# Mutating a minibinder against a NifU N-terminal domain protein

The target was the NIF system FeS cluster assembly NifU N-terminal domain-containing protein from Bacteria candidate phyla.

Target sequence, possibly one domain of the protein: MNYSETLIDHFRNPRNAGIMRDPDGIGEETFDGCGDLARFYLKVVDGRVADVRFQTYGCGPTIAASSAGTELATGRSVSDLLTLSERDVAAAVDGLPAERLHAAQVVAGAIRAAARDYVARRTGARGTEAKQHV

Starting minibinder, 69 residues: MLTVTLESANKNRYSFLVKYGDYIFYVWAVKDDEDEVSLNYAMEGKGGLKVFKKIEEEIKKKILEIINQ

Co-folded model of the target and the binder:
Amino acid sequence: MNYSETLIDHFRNPRNAGIMRDPDGIGEETFDGCGDLARFYLKVVDGRVADVRFQTYGCGPTIAASSAGTELATGRSVSDLLTLSERDVAAAVDGLPAERLHAAQVVAGAIRAAARDYVARRTGARGTEAKQHV
Amino acid sequence: MLTVTLESANKNRYSFLVKYGDYIFYVWAVKDDEDEVSLNYAMEGKGGLKVFKKIEEEIKKKILEIINQ
Repeated sequence: MNYSETLIDHFRNPRNAGIMRDPDGIGEETFDGCGDLARFYLKVVDGRVADVRFQTYGCGPTIAASSAGTELATGRSVSDLLTLSERDVAAAVDGLPAERLHAAQVVAGAIRAAARDYVARRTGARGTEAKQHV
Repeated sequence: MLTVTLESANKNRYSFLVKYGDYIFYVWAVKDDEDEVSLNYAMEGKGGLKVFKKIEEEIKKKILEIINQ
């Protein structure tokens, strides 16, 4: 077995799977090589991630990485998530074999995209309010 | 040709073995308070995403039939 016990546990018992109604940010990433897709939903309170959900279609390691990714993201500031790395995700499952590194890439990408979406929503709202001042 | 077999159930979370032709998907289903189901899957091999998206609504329909019996 090339996978850690941590990874196997996340695969067998995915944490925080599912959608979120009325999220503060949504992000999605695909990996062209295998067609893996990860989508993350964030709820944010006072600039910090309060809740995370995911939908992932892919291989077992990508499910496990998504599950661990929700735990990495919970409690962090959105600013920290903007730079969440593939290495951070791989470490959360205690490593990935070389042929499965795409799992960390697609998950980290989806989480970063969700964080960027949150920022864009706030910037768009603030920009709209500013434009309303003559 | 499409088979959906319940593997586990715990509160609002379920897992299924889904077979379609030569494809085998291990599917997690989460039912929310409004009886909507969101899916995650794991599959070994290539090409599953396009196939799964093609049949996903039928999979959800069969899952709901099993969950709500």

All structures and outcomes here came from computation, and none was measured.

## Trial 1: S38Y+L49A

Binder S38, on strand 4, lay against target G18 and I19 and hydrogen-bonded to the I19 backbone. Binder L49, on helix 1, touched target L37 and Y57. With both mutated, predicted affinity decreased sharply, and the starting design remained the template, the best design so far and the base for the next trial. No reliable binding pose emerged. Tyrosine may have crowded a tight site, or alanine may have given up useful hydrophobic contact.

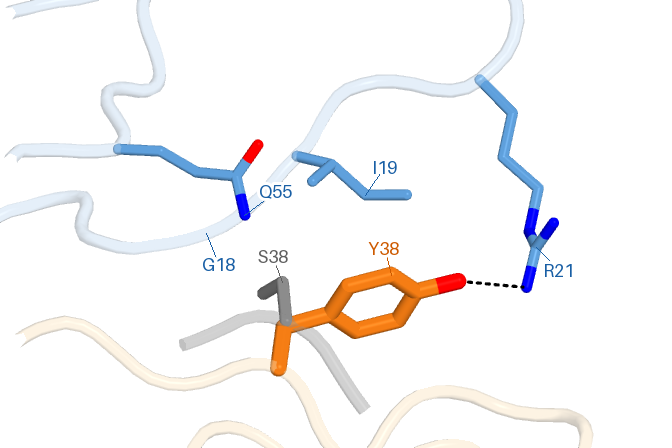
S38Y, with the old side chain in gray, the new one in orange and target G18, I19, R21 and Q55 in blue. Dashes in these pictures mark polar contacts in a single prediction; the description keeps to bonds found in a majority of the models.

## Trial 2: D32A+E34Q

Binder D32, on strand 3, and E34, in the following loop, both formed salt bridges with target R21. The modelled interaction got much weaker, and the pair was dropped. Neither neutral replacement held a steady contact, and binder S38 lost its hydrogen bond to target I19. Removing both charges beside the arginine was the likely cost.

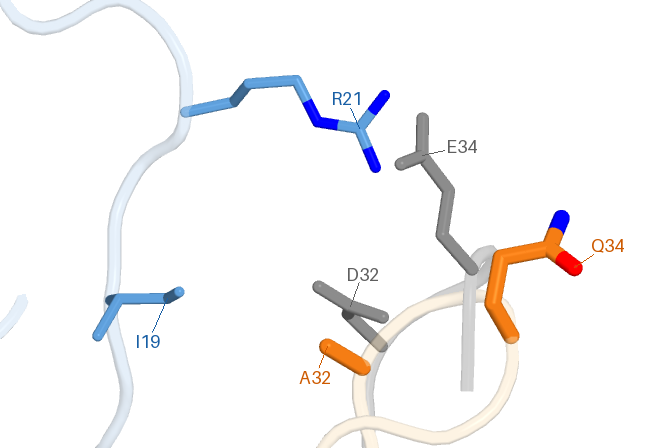
D32A+E34Q beside target I19 and R21.

## Trial 3: E34A+L39I

Binder E34 paired with target R21, while L39, on strand 4, hydrogen-bonded through its backbone to target Q55. This variant was expected to be a far weaker binder and was set aside. A34 only grazed the arginine, and I39 kept the backbone bond. Despite gains elsewhere, binder Y41 and L49 lost packing against target G58 and L37, respectively, which may have compounded the missing salt bridge.

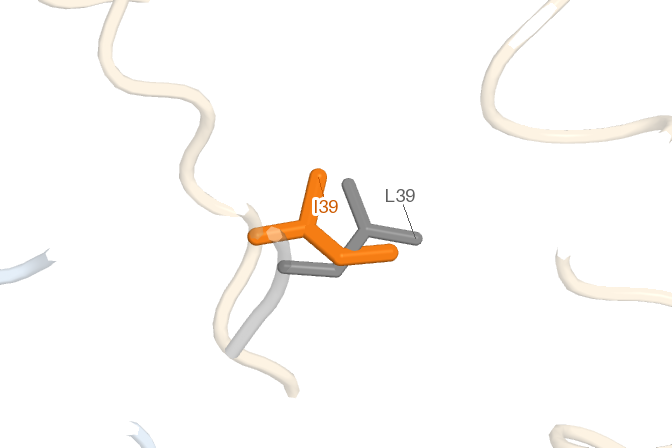
L39I, with no target residue near enough to be drawn.

## Trial 4: D32E+L49R

Binder D32 formed a salt bridge with target R21, and L49 rested on target L37 and Y57. Predicted affinity increased, and this variant became the template. E32 lay against target I19 and hydrogen-bonded to its backbone, while R49 bonded to the target G35 backbone and still touched L37. The longer side chains probably helped by reaching new backbone partners, even as binder E34 lost its salt bridge and S38 its hydrogen bond. Neither mutation was tested alone.

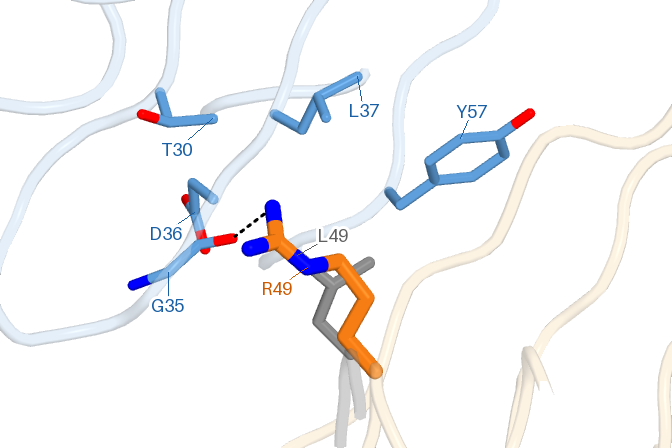
L49R near target T30, G35, D36, L37 and Y57.

## Trial 5: W28Y+N40M

Binder W28, on strand 3, covered target F11, P14 and I63. Binder N40, on strand 4, touched target F54 and Q55 and hydrogen-bonded to the F54 and T56 backbones. The modelled interaction got much weaker, so the template stood. Y28 retained only target P14, while M40 touched target P14, A17, F54 and T56. That nonpolar contact apparently could not repay the lost hydrogen bonds and aromatic coverage.

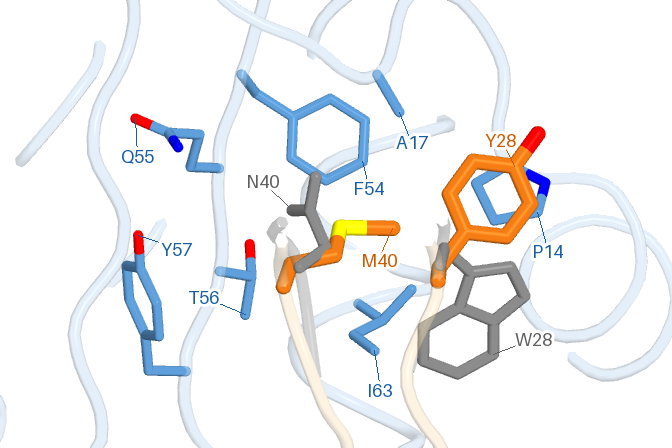
W28Y+N40M among target P14, A17, F54, Q55, T56, Y57 and I63.

## Trial 6: L39N+N40Q

In the template, binder L39 only brushed target Q55 and Y57, and N40 bonded to the target F54 and T56 backbones. A large decrease in predicted affinity ruled the pair out. N39 made a backbone hydrogen bond to target Q55. Q40 touched target F54, Q55, T56 and I63 but made neither of asparagine's bonds, suggesting that the extra methylene misplaced the amide.

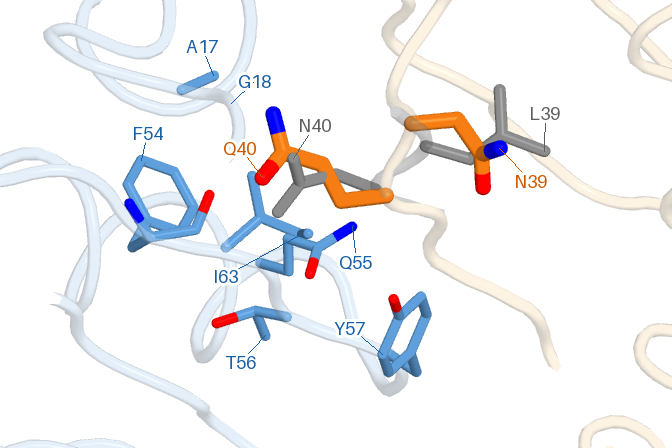
L39N+N40Q with target A17, G18, F54, Q55, T56, Y57 and I63.

## Trial 7: R13K+W28Y+N40S

Binder R13, on strand 2, had no stable contact, W28 covered target F11, P14 and I63, and N40 bonded to target F54 and T56. The triple mutant was expected to be a stronger binder and became the template.

K13 skimmed target P14 and N16. Y28 hydrogen-bonded to the target F11 backbone while touching P14 and I63, and S40 bonded to the target T56 backbone. Binder L39 gained backbone bonds to target Q55 and Y57. Since W28Y also appeared in trial 5, context evidently mattered: small serine may have let strand 4 and the tyrosine settle where methionine had not.

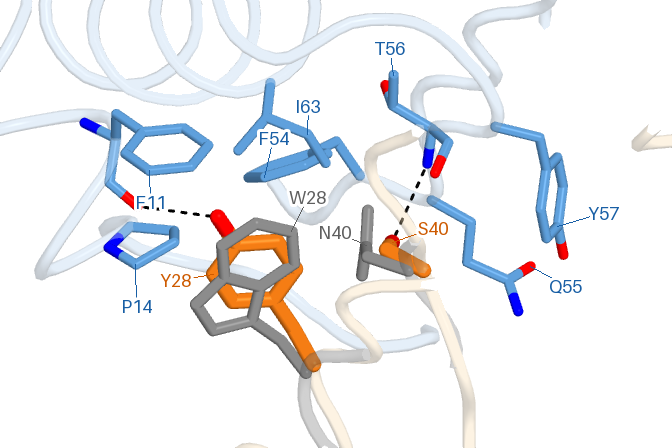
W28Y+N40S among target F11, P14, F54, Q55, T56, Y57 and I63.

## Trial 8: Y28W+V30I

Binder Y28 bonded to the target F11 backbone, and V30, also on strand 3, sat against target A17 and G18. Predicted affinity decreased steeply, and neither mutation was kept. I30 touched the same residues as valine. W28 covered target F11, P14 and I63 without the hydrogen bond, and binder L39 lost its bond to target Y57. Either larger side chain could have disturbed the fit.

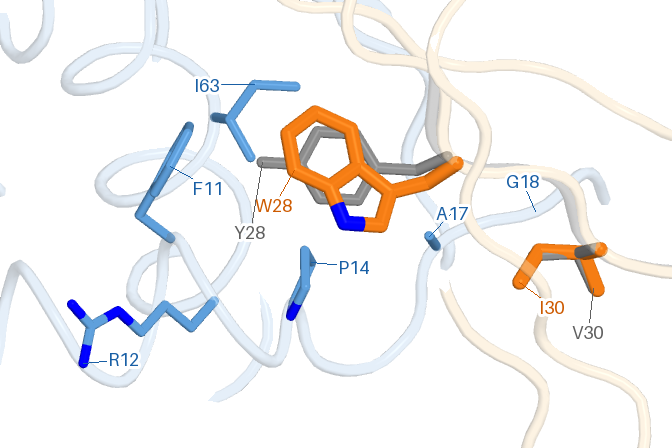
Y28W+V30I near target F11, R12, P14, A17, G18 and I63.

## Trial 9: S38T+E44D

Binder S38 rested on target I19, while E44, in a loop, had no lasting contact. The modelled interaction got far weaker, leaving the template unchanged. With no dependable pose, contacts could not explain the result, though even threonine's extra methyl may have been too much at position 38.

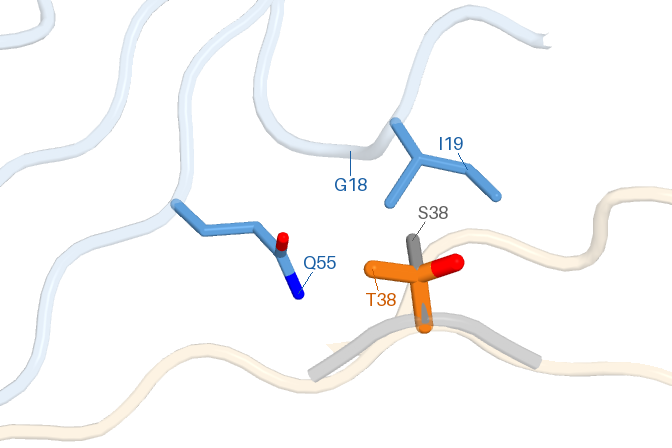
S38T beside target G18, I19 and Q55.

## Trial 10: K13N+Y28W

Binder K13 lightly touched target P14 and N16, and Y28 bonded to target F11. Expected to be a weaker binder, the variant was dropped. N13 made no steady contact, W28 again lacked tyrosine's hydrogen bond, and binder L39 again lost its bond to target Y57. The repetition pointed to a role for the tyrosine hydroxyl.

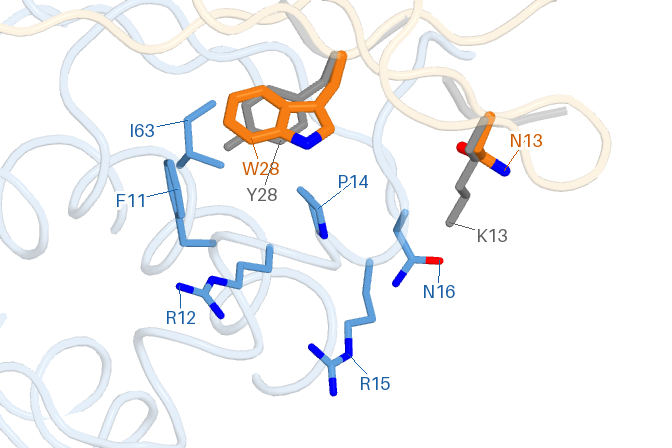
K13N+Y28W with target F11, R12, P14, R15, N16 and I63.

## Trial 11: Y28W+E56T

Binder Y28 held its bond to target F11, and E56, on helix 1, just reached target Y57. Predicted affinity decreased greatly, and the template stayed. Binder T56 had no stable contact, and the same two hydrogen bonds disappeared as in trials 8 and 10. Tryptophan was the shared suspect, although it always came with another mutation.

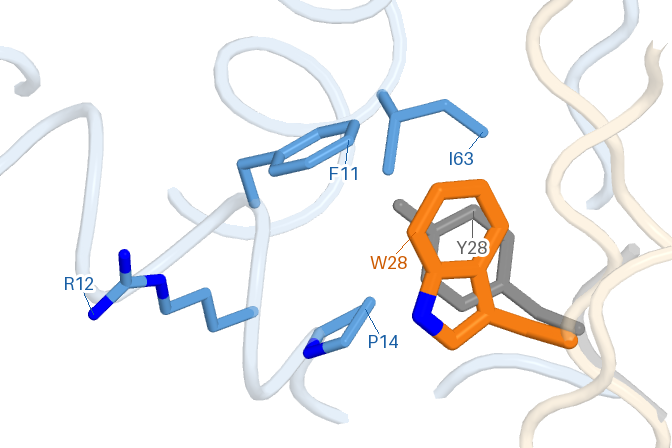
Y28W near target F11, R12, P14 and I63.

## Trial 12: A42R+E44R

Binder A42, on strand 4, sat just within reach of target F11, G58, C59, G60 and I63, while E44 had no steady partner. The modelled interaction got much weaker, and both arginines were discarded. R42 pressed on target F11, R44 found no partner, and binder Y28 and L39 lost their bonds to target F11 and Y57, respectively. Crowding at position 42 was plausible, as was repulsion from target R100.

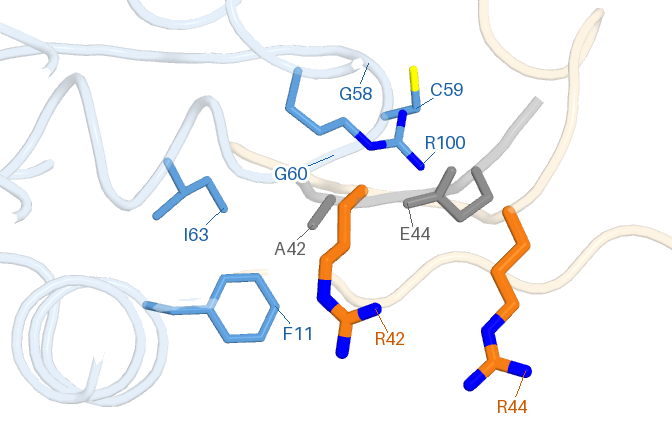
A42R+E44R among target F11, G58, C59, G60, I63 and R100.

## Trial 13: S38L+L39V

Binder S38 touched target I19, and the L39 backbone bonded to target Q55 and Y57. This pair was expected to give a far weaker binder and was not kept. No trustworthy pose was found, as in both earlier trials that enlarged residue 38, which suggested limited room there.

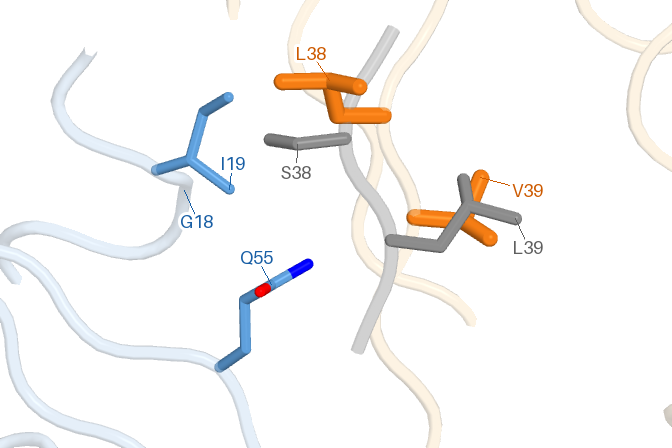
S38L+L39V beside target G18, I19 and Q55.

## Trial 14: K13R+D33S+R49E

Binder K13 brushed target P14 and N16, and D33, on strand 3, brushed target R21. Binder R49 bonded to the target G35 backbone and lay on L37. Predicted affinity decreased sharply, so the template held. R13 and S33 made only glancing contacts, and E49 made no steady one. Glutamate is shorter than arginine and cannot donate a hydrogen bond to a backbone carbonyl, which probably contributed.

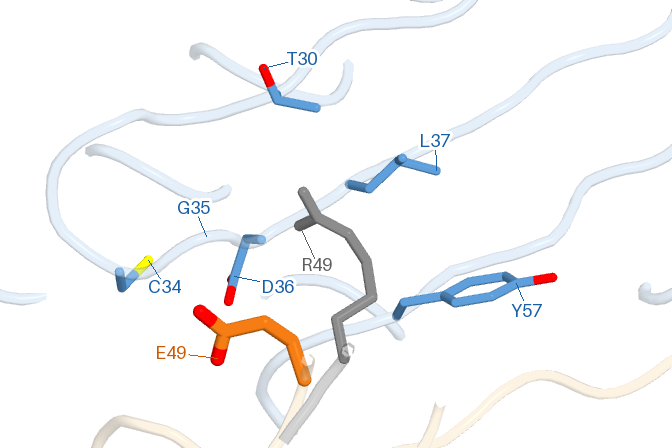
R49E near target T30, C34, G35, D36, L37 and Y57.

## Trial 15: A42N+M43K

Binder A42 lay loosely by target F11, G58, C59, G60 and I63, and M43 shared a backbone hydrogen bond with target G58. The modelled interaction got far weaker, and the pair was rejected. N42 touched target F11 and bonded to the G60 backbone, while K43 preserved methionine's backbone bond. These contacts did not explain the loss.

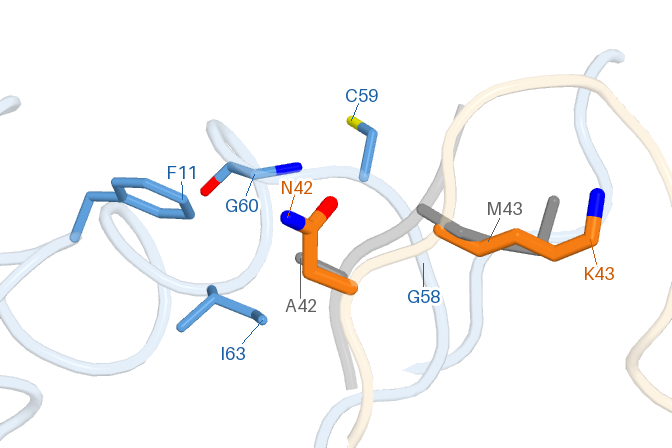
A42N+M43K with target F11, G58, C59, G60 and I63.

## Trial 16: K13H+E32V+M43Y

Binder K13 skimmed target P14 and N16, while E32 and M43 bonded to the backbones of target I19 and G58, respectively. Predicted affinity decreased greatly, and the template was retained. The binder could not be placed reliably. Valine cannot reproduce glutamate's side-chain hydrogen bond, but any of the three mutations could have been responsible.

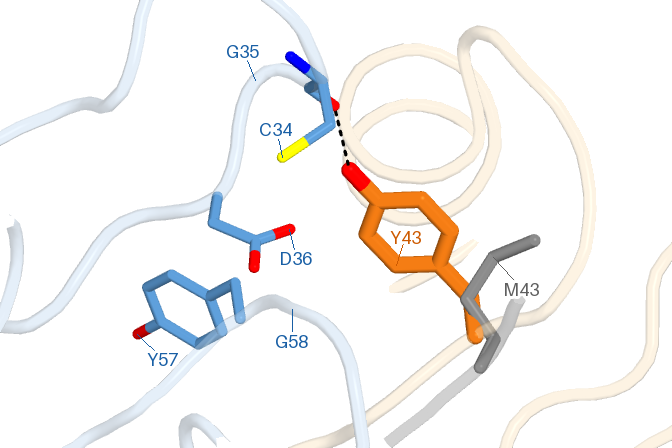
M43Y near target C34, G35, D36, Y57 and G58.

## Trial 17: S15T+Y26I

Neither binder S15, on strand 2, nor Y26, on strand 3, had a steady target contact. The modelled interaction got stronger, and both mutations entered the template. T15 still had no stable contact, but I26 packed against target F11. This hydrophobic contact may have helped, as may the preference of both β-branched residues for strands.

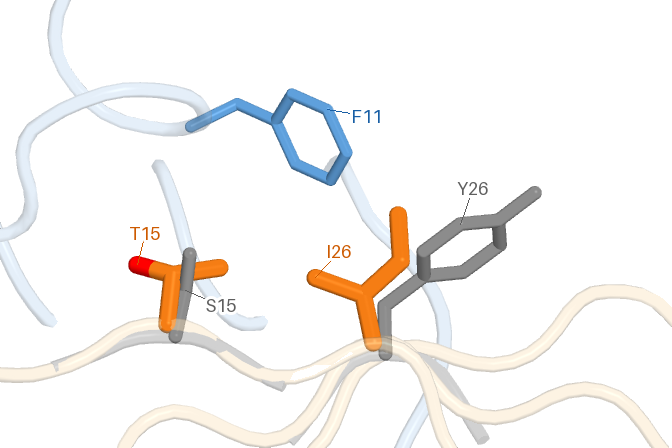
S15T+Y26I with target F11.

## Trial 18: K13Q+S40Y+M43L

Binder K13 grazed target P14, R15 and N16, while S40 and M43 bonded to the backbones of target T56 and G58, respectively. The variant was expected to be a much weaker binder and was dropped. It gave no credible pose. Tyrosine was probably too large for position 40, in line with methionine and glutamine earlier, though its effect was not isolated.

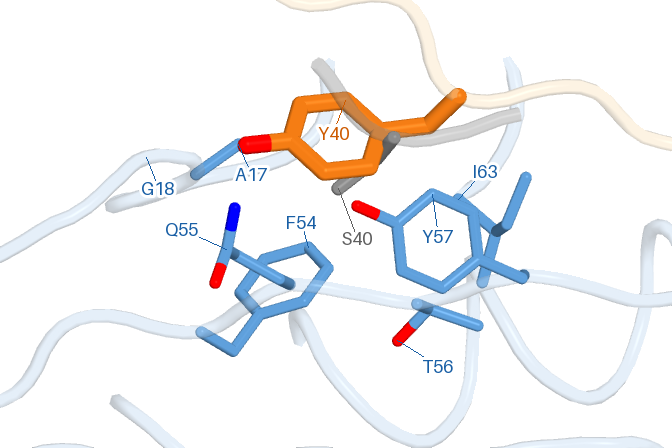
S40Y among target A17, G18, F54, Q55, T56, Y57 and I63.

## The final design

The best design came from trial 17 and carried R13K+S15T+Y26I+W28Y+D32E+N40S+L49R. Its interface was confidently modelled, and its predicted affinity was far above that of the start.

Final sequence: MLTVTLESANKNKYTFLVKYGDYIFIVYAVKEDEDEVSLSYAMEGKGGRKVFKKIEEEIKKKILEIINQ

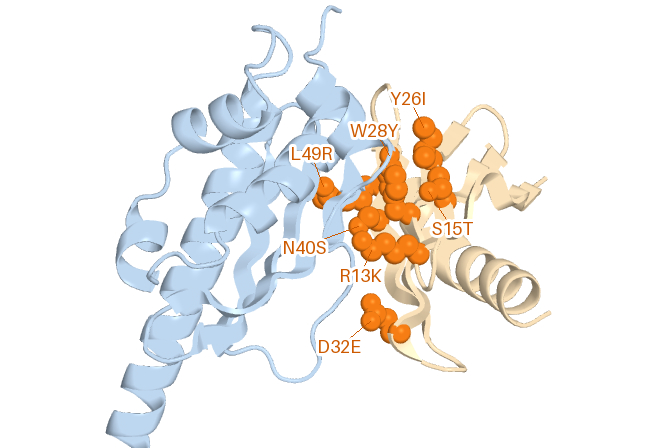
The final complex, with the target in pale blue, the binder in pale orange and side chains that differ from the start as orange spheres.

## What this target wants from a binder

The predictions favored a binder strand laid along target Q55 to G58, held by the backbones of binder L39, Y41 and M43, with Y41 packed on target Y57. Small side chains suited the intervening binder positions: serine at 38, alanine at 42 and, at 40, a serine bonding to the target T56 backbone.

On strand 3, they favored hydrophobic I26 against target F11 and V30 against target A17 and G18. Polar side chains that reached the target backbone were a recurring feature: binder Y28 to target F11, E32 to I19 and, from the helix, R49 to G35. In the final model, acidic binder D33 and E44 also formed salt bridges with target R21 and R100, respectively.

The predictions disfavored variants that enlarged binder positions 38, 40 or 42, restored tryptophan at 28, placed an acid at 49 or removed negative charge near target R21. Because every trial combined mutations, these preferences remained inferences from patterns across trials.